# Reading a Charged, Two-Faced Helical Surface: An Antibody Against a Helix-Turn-Helix Regulator

The target is a helix-turn-helix transcriptional regulator from Eubacteriales, a small helical protein of a family that typically binds DNA. The binder is an antibody Fv, one heavy-chain and one light-chain variable domain. The chemical problem is one of mixed character. Acidic and basic side chains lie close together on the target's surface, with greasy residues between them. A binder must therefore match charge with opposite charge, cover the nonpolar patches, and leave few polar groups without a partner. Loops also add backbone groups that a well-placed side chain can reach.

Structures and outcomes alike are computed: each ranking is a prediction drawn from a modeled complex of antibody and target, not a measurement. Residues are numbered sequentially along each chain.

Target sequence: MKSIKILRMERNLKQTDLAEKLGISQGAVSYWESDGAFPPSRFLPKLASIFGCTIDELFEGESLHETGA

Starting antibody: VH: QVQLVQSGAEVKKPGASVKVSCKASGYTFTIYNTNWVRQAPGQGLEWMGLIYPNDGKTNYAQKLQGRVTMTTDTSTSTAYMELRSLRSDDTAVYYCARRGGPINFHYWGQGTLVTVSS VL: DIQMTQSPSSLSASVGDRVTITCKASQNTIFANGWYQQKPGKAPKRLIYSRKKLSSGVPSRFSGSGSGTEFTLTISNLQPEDFATYYCQQGSSGQYTFGQGTKLEIK

Folding the sequences together gives this model.
Amino acid sequence: MKSIKILRMERNLKQTDLAEKLGISQGAVSYWESDGAFPPSRFLPKLASIFGCTIDELFEGESLHETGA
Amino acid sequence: QVQLVQSGAEVKKPGASVKVSCKASGYTFTIYNTNWVRQAPGQGLEWMGLIYPNDGKTNYAQKLQGRVTMTTDTSTSTAYMELRSLRSDDTAVYYCARRGGPINFHYWGQGTLVTVSS
Amino acid sequence: DIQMTQSPSSLSASVGDRVTITCKASQNTIFANGWYQQKPGKAPKRLIYSRKKLSSGVPSRFSGSGSGTEFTLTISNLQPEDFATYYCQQGSSGQYTFGQGTKLEIK
Repeated sequence: MKSIKILRMERNLKQTDLAEKLGISQGAVSYWESDGAFPPSRFLPKLASIFGCTIDELFEGESLHETGA
Repeated sequence: QVQLVQSGAEVKKPGASVKVSCKASGYTFTIYNTNWVRQAPGQGLEWMGLIYPNDGKTNYAQKLQGRVTMTTDTSTSTAYMELRSLRSDDTAVYYCARRGGPINFHYWGQGTLVTVSS
Repeated sequence: DIQMTQSPSSLSASVGDRVTITCKASQNTIFANGWYQQKPGKAPKRLIYSRKKLSSGVPSRFSGSGSGTEFTLTISNLQPEDFATYYCQQGSSGQYTFGQGTKLEIK
């Protein structure tokens, strides 16, 4: 999920900083940031909260208002 | 309907500072970051930085680090960009933009012309 | 920092033509590519996001494609209202970069 890396870096967080906030290893953060990987769904609300965004924004960042899809 | 309404044009002398405002409506201001993008006359778009209204965290373009400050007032849903130590090459139209996803800019303000001349 | 090299810097075409604008990024950021249209005196308008998704209200004659470090915007059946400057955009490492722009003039 490449959006995790993008949003983490926008906030000037190291992978270790994000891992600490989530209570996981840095290796797990690194894996989640890779293409085609996804965090367990239970982490999505906390990721959205940390990044100050919606869960939908973690998935390519489209708002519900702009989509007919 | 998402709207971003910016403050009016300004004329400044070199060495002064300018603070441009961007009032947001039609969305929850604290959910989305606000970006600032400028465009010198006849030139391309230049990203300046962003701010997260929920906690005030910022990320500035490296070439502007030390000269720019971005702030918000969540009670008025207003973002601010202050550029200090103005030079003639800071003459530009300054835009605020709300992202539509991690790094794309869907909604734009109308722009604010800042002219820096002696 | 990501460098965005956009080509051509300008082009002239006739109504009904098919035109292609190319953007090359210094790093692979396929997820984050976007395209913007700007008319004189107006704010930029988002055309394409996530490489190929059209913004609401954008005609289907606009299409985005690309992979790796090379991205294209294609305009088919060019219309008089399509004369504008076009910018590609990409971000990585918490920094955002626009291409230098392509001015499209309709003959």

Each mutant below is compared with the parent sequence, meaning the best design so far.

## Light-chain Y96H

This change replaces a tyrosine in CDR-L3 with histidine. The mutant is far superior by the score and becomes the parent sequence. The starting antibody has no reliably modeled placement on the target, so what Y96 did there cannot be read. In the mutant, H96 forms a hydrogen bond with the target's E10. Histidine is polar and can carry positive charge, so it plausibly suits an acidic neighbor better than the largely nonpolar ring of tyrosine.

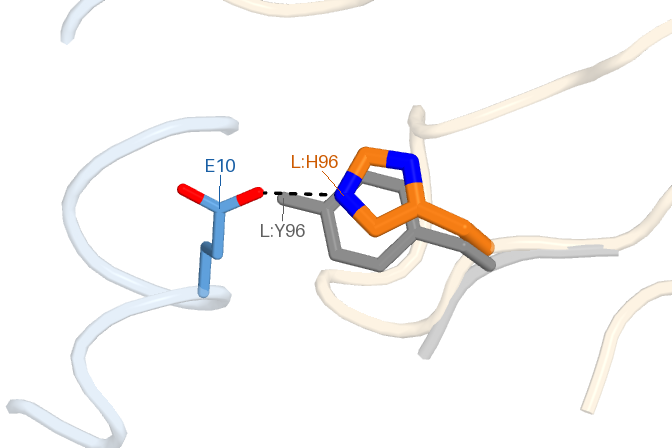
Light-chain Y96H beside target residue E10, with the old side chain in gray, the new one in orange and the target's residues in blue. Dashes in these pictures mark polar contacts in a single prediction; a bond that most other predictions lack is treated as absent in the text.

## Light-chain I30D

Here an isoleucine in CDR-L1 becomes aspartate. By the score the mutant is superior, and it is carried forward. In the parent sequence, I30 lies against target residues K2 and I6, a greasy side chain sharing its space with a lysine. D30 instead forms a salt bridge with K2. The likely gain is charge matching: an acid answers the lysine's positive charge, which isoleucine cannot do.

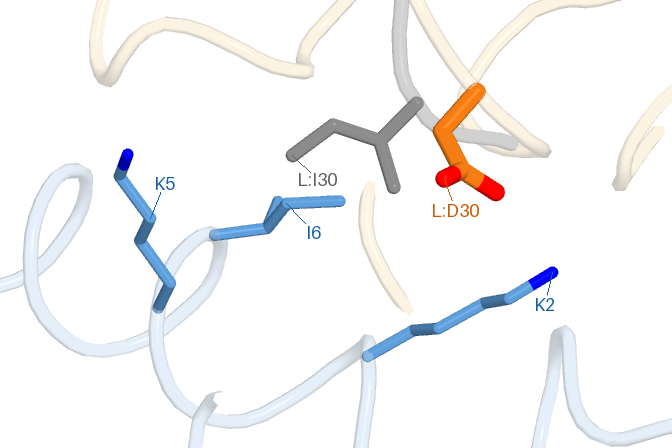
Light-chain I30D, drawn with target residues K2, K5 and I6.

## Heavy-chain P102L

The change swaps a proline in CDR-H3 for leucine. The score puts the mutant level with the parent sequence, which stays in place. P102 packs against the target's L7, E57 and E60. L102 keeps all three neighbors, adds C53, and makes a hydrogen bond to E60 through its own backbone. Elsewhere, light-chain S50 comes to rest on E60 while light-chain F31 leaves it. One nonpolar side chain has replaced another, which may be why so little changes in the prediction.

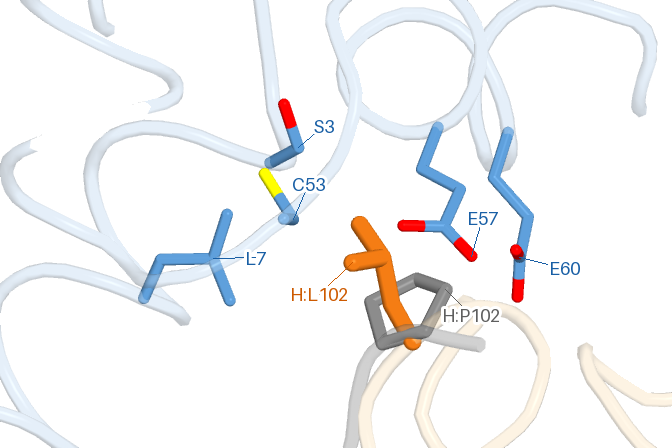
Heavy-chain P102L, with target residues S3, L7, C53, E57 and E60.

## Heavy-chain I31N

An isoleucine in CDR-H1 gives way to asparagine. The mutant is neither superior nor inferior by the score, and the parent sequence is kept. Both I31 and N31 only graze the target's G52 and C53. The model also loses a hydrogen bond from the side chain of heavy-chain R99 to the backbone of F51. With so light a touch at position 31, exchanging a nonpolar side chain for a polar one probably has little to act on in this pose.

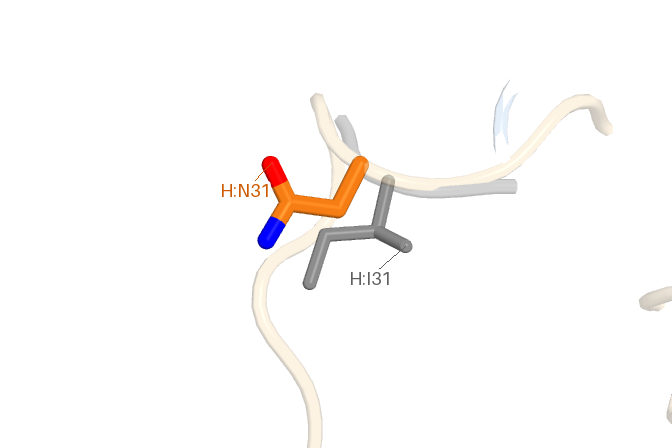
Heavy-chain I31N, with no target residue close enough to be drawn.

## Light-chain G94N

This change gives a CDR-L3 glycine the side chain of asparagine. The mutant is inferior by the score and is set aside. G94 has only slight contact with the target's M9 and E10. N94 gains a hydrogen bond with N12, and heavy-chain I31 now packs on C53, so the contacts listed do not explain the loss. One possibility is size: a glycine position may have little room for a larger side chain.

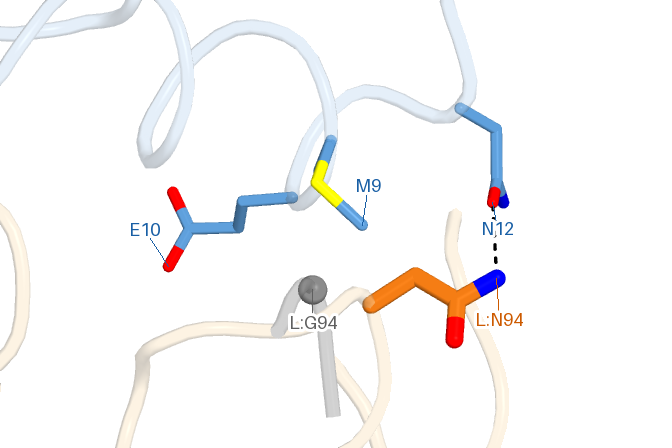
Light-chain G94N near target residues M9, E10 and N12.

## Heavy-chain G101R + I103F

Two CDR-H3 changes arrive together: glycine to arginine at 101 and isoleucine to phenylalanine at 103. By the score the pair is on a par with the parent sequence, which remains the reference. G101 barely meets the target's E57, whereas R101 forms salt bridges with D56 and E60 and packs on E57 and E60. I103 has a marginal contact with I6, and F103 packs on S3, I6 and L7. Light-chain S50 also settles on E60. These look like useful gains, yet the prediction does not reward them, and the contacts do not say why.

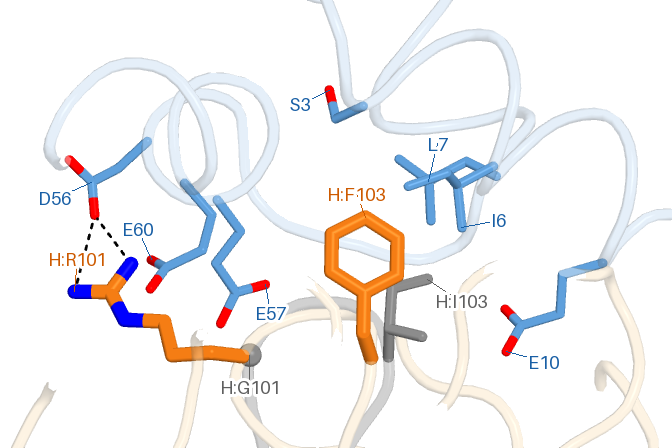
Heavy-chain G101R and I103F, with target residues S3, I6, L7, E10, D56, E57 and E60.

## Heavy-chain R99V

An arginine in CDR-H3 is replaced by valine. The mutant is far inferior by the score, so the parent sequence stands. R99 has a salt bridge with the target's E10, and its side chain hydrogen-bonds to the backbone of F51 and G52. V99 has no lasting contact with the target. Heavy-chain Y52 also loses its hydrogen bond to E10, and N54 loses one to R11. The new contacts with N12, a hydrogen bond from the backbone of heavy-chain T58 and packing by N59, do not make up for this. Valine has neither charge nor polar groups, so it cannot replace what arginine supplied, which is probably the root of the drop.

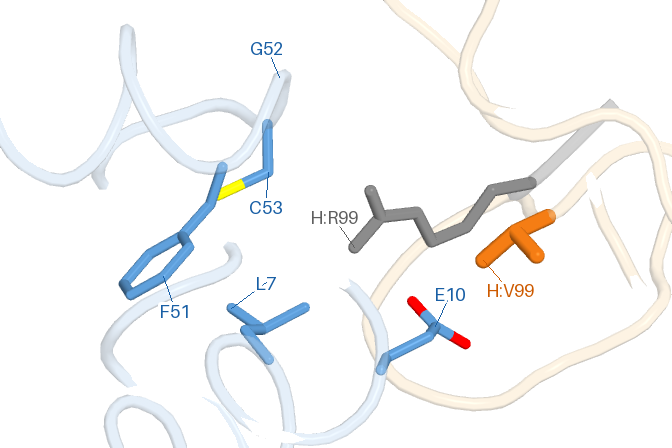
Heavy-chain R99V, with target residues L7, E10, F51, G52 and C53.

## Heavy-chain K57F + Light-chain T29D

A CDR-H2 lysine becomes phenylalanine while a CDR-L1 threonine becomes aspartate. This mutant is far inferior by the score and goes no further. K57 only brushes the target's R11, but F57 packs on R11 and N12. Position 29 has no steady target contact before or after. Meanwhile, heavy-chain N54 loses its hydrogen bond to R11, and light-chain F31 and S50 lose their contacts with E60. The greater contact at 57 coincides with losses elsewhere, and the two changes cannot be judged separately.

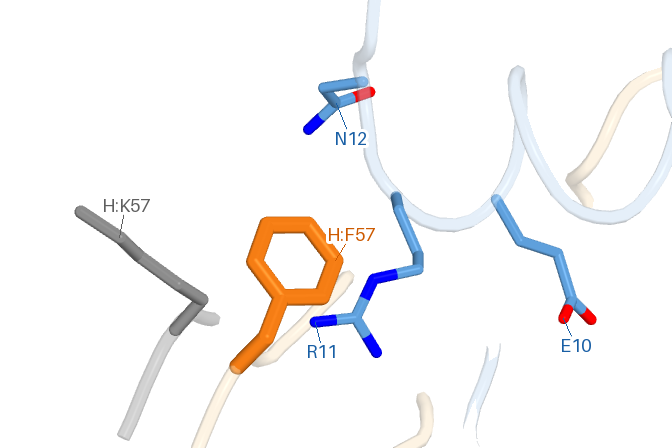
Heavy-chain K57F, with target residues E10, R11 and N12.

## Heavy-chain G101R + P102G

Neighboring CDR-H3 residues change together: glycine to arginine at 101, proline to glycine at 102. The mutant is superior by the score and replaces the parent sequence. R101 forms salt bridges with the target's D56 and E60, where G101 had only touched E57. G102 gives up most of P102's packing on L7, E57 and E60. In CDR-H1, Y32 now packs on and hydrogen-bonds to E57, while I31 packs on C53. In exchange, Y52 and R99 lose their bonds to E10, and R99 also releases the backbone of F51. An arginine facing two acids is a plausible source of the gain, but it formed the same salt bridges beside F103 without benefit, so the credit belongs to the pair.

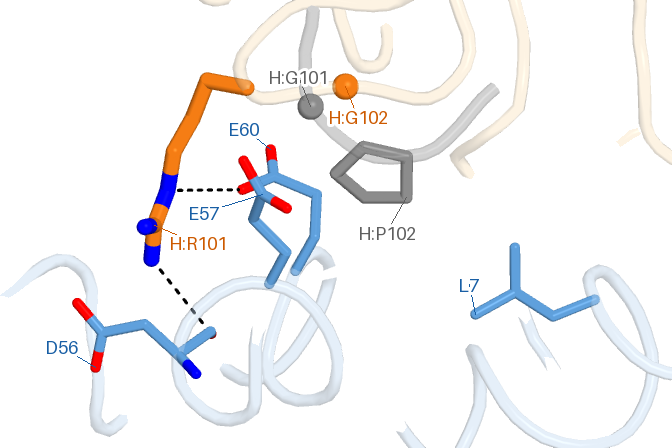
Heavy-chain G101R and P102G, with target residues L7, D56, E57 and E60.

## Heavy-chain N59G + Light-chain Y49A

An asparagine in CDR-H2 becomes glycine, and a light-chain framework tyrosine becomes alanine. The score makes this mutant far inferior, and the parent sequence is retained. The side chain of N59 hydrogen-bonds to the backbone of the target's E10 and packs on N12; G59 has no steady contact. Y49 scarcely reaches E60, and A49 does not reach the target steadily at all. Heavy-chain I31 and Y32 also lose their packing on C53, and Y32 its hydrogen bond to E57. Removing the polar side chain at 59 is a likely contributor, though the changes were not tested apart.

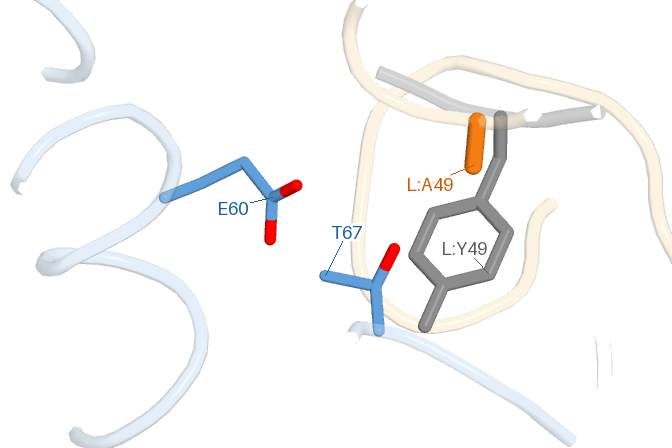
Light-chain Y49A, with target residues E60 and T67.

## Heavy-chain Y32W + K57Q

Tyrosine becomes tryptophan in CDR-H1, and lysine becomes glutamine in CDR-H2. The mutant proves far inferior by the score and is not adopted. Y32 packs on the target's C53 and E57 and hydrogen-bonds to E57, whereas W32 only skims G52 and E57. Q57 engages R11 far more than K57 did, with packing and hydrogen bonds to both its side chain and its backbone. Heavy-chain Y52, however, loses its bond to the backbone of R11. Tryptophan keeps the aromatic character but lacks tyrosine's hydroxyl, which may matter beside an acid; the share owed to K57Q is unknown.

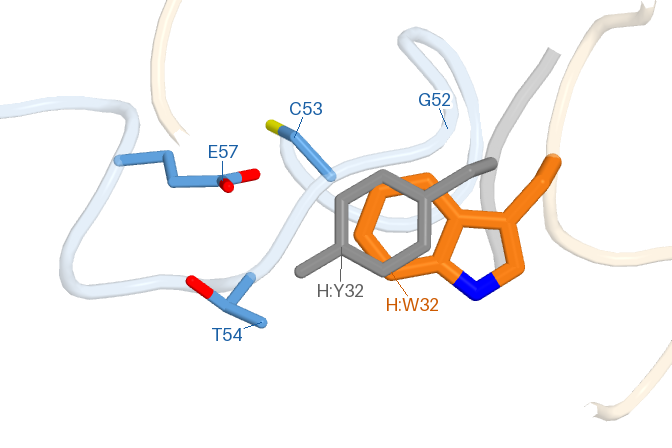
Heavy-chain Y32W, with target residues G52, C53, T54 and E57.

## Heavy-chain K57W + Light-chain G94H

The CDR-H2 lysine becomes tryptophan, and the CDR-L3 glycine becomes histidine. Again by the score, the mutant is far inferior, leaving the parent sequence unchanged. W57 packs on the target's R11, which K57 barely met, while H94 has the same faint contact with M9 and E10 as G94. Heavy-chain Y52 gains a hydrogen bond to E10 but loses the one to the backbone of R11, and N54 loses its bond to R11. The bulk of tryptophan may disturb these neighbors, but histidine's part cannot be separated.

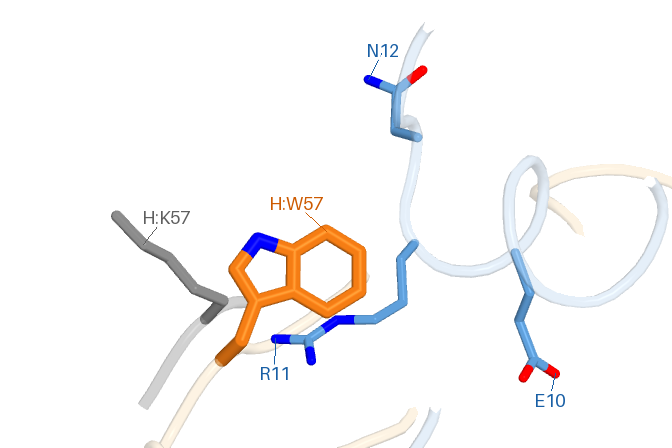
Heavy-chain K57W, with target residues E10, R11 and N12.

## Heavy-chain R99Y + Light-chain K52R

The CDR-H3 arginine becomes tyrosine, and a CDR-L2 lysine becomes arginine. The outcome is far inferior by the score, and the parent sequence holds its place. In that parent, R99 makes only light contact with the target's L7, G52, C53 and E57, and K52 with E66. The mutant has no dependable pose, so its new contacts cannot be read. K52R preserves positive charge while R99Y removes it, which makes position 99 the likelier source of trouble, though not a proven one.

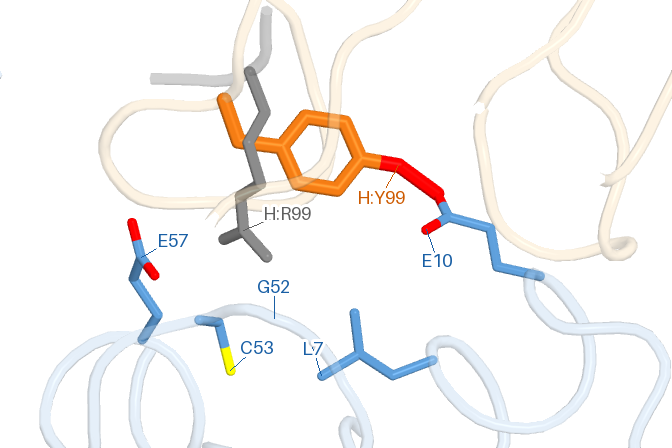
Heavy-chain R99Y, with target residues L7, E10, G52, C53 and E57.

## Light-chain S93G

A serine in CDR-L3 is reduced to glycine. The mutant and the parent sequence are equals by the score, and the parent is kept. Both S93 and G93 make only slight contact with the target's M9. The serine side chain apparently contributes little here, so little is lost without it.

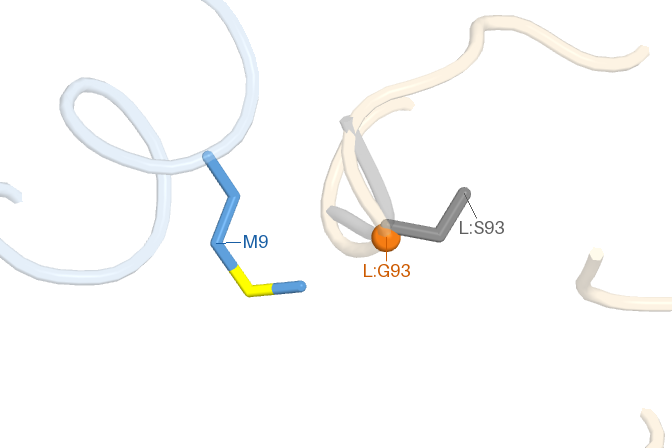
Light-chain S93G beside target residue M9.

## Heavy-chain G102R + Light-chain G94E

Glycine gives way to arginine in CDR-H3 and to glutamate in CDR-L3. This mutant is far inferior by the score and is discarded. In the parent sequence, G102 lightly touches the target's E60, and G94 touches M9 and E10. The mutant's pose is too uncertain to show what either new side chain does. At 94, added size is again a possible problem; the contacts cannot settle what R102 contributes.

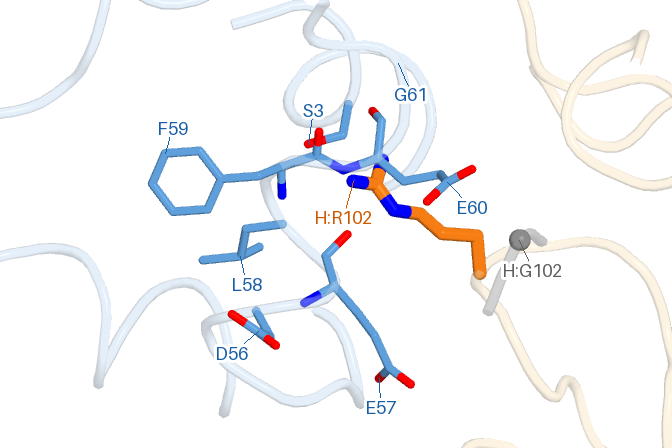
Heavy-chain G102R, with target residues S3, D56, E57, L58, F59, E60 and G61.

## The best design and what this target wants

The best design carries light-chain Y96H and I30D with heavy-chain G101R and P102G. It is far superior to the starting antibody by the score, and its predicted interface is confident.

Final antibody: VH: QVQLVQSGAEVKKPGASVKVSCKASGYTFTIYNTNWVRQAPGQGLEWMGLIYPNDGKTNYAQKLQGRVTMTTDTSTSTAYMELRSLRSDDTAVYYCARRGRGINFHYWGQGTLVTVSS VL: DIQMTQSPSSLSASVGDRVTITCKASQNTDFANGWYQQKPGKAPKRLIYSRKKLSSGVPSRFSGSGSGTEFTLTISNLQPEDFATYYCQQGSSGQHTFGQGTKLEIK

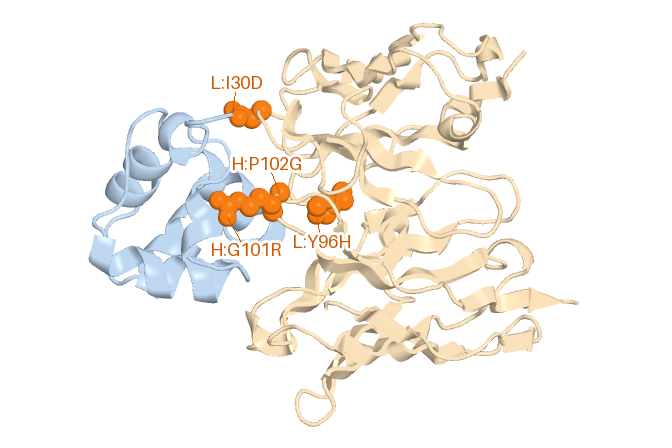
The whole final complex, with the target in pale blue, the binder in pale orange and the side chains that differ from the start as orange spheres.

The predictions favor a binder that answers the target's charges with opposite ones. At light-chain 96, a polar side chain able to bond with E10 is preferred over tyrosine. At light-chain 30, an acid near K2 is preferred over isoleucine, although that salt bridge is not among the final model's confident contacts. Arginine at heavy-chain 101 meets D56 and E60, but it helps only alongside glycine at 102, not alongside phenylalanine at 103.

Heavy-chain 99 is best left as arginine: valine is costly, and tyrosine is too in a paired change. Tyrosine at heavy-chain 32 and asparagine at 59 offer polar contacts to E57 and to the backbone of E10, and both merit keeping, though each was tested only with a partner. Around them in the final model, heavy-chain N54 and D55 hold R11, Y52 bonds to its backbone, and N33 reaches E10. On the light chain, F31 covers K2, S3 and I6, while S50 and K53 engage E60.

The predictions advise against enlarging light-chain G94, since asparagine alone does harm and histidine and glutamate appear only in losing pairs. They also caution against replacing heavy-chain K57: phenylalanine, glutamine and tryptophan all gain contact with R11, yet every mutant containing them falls far behind. More contact at one position is no guarantee of a better interface.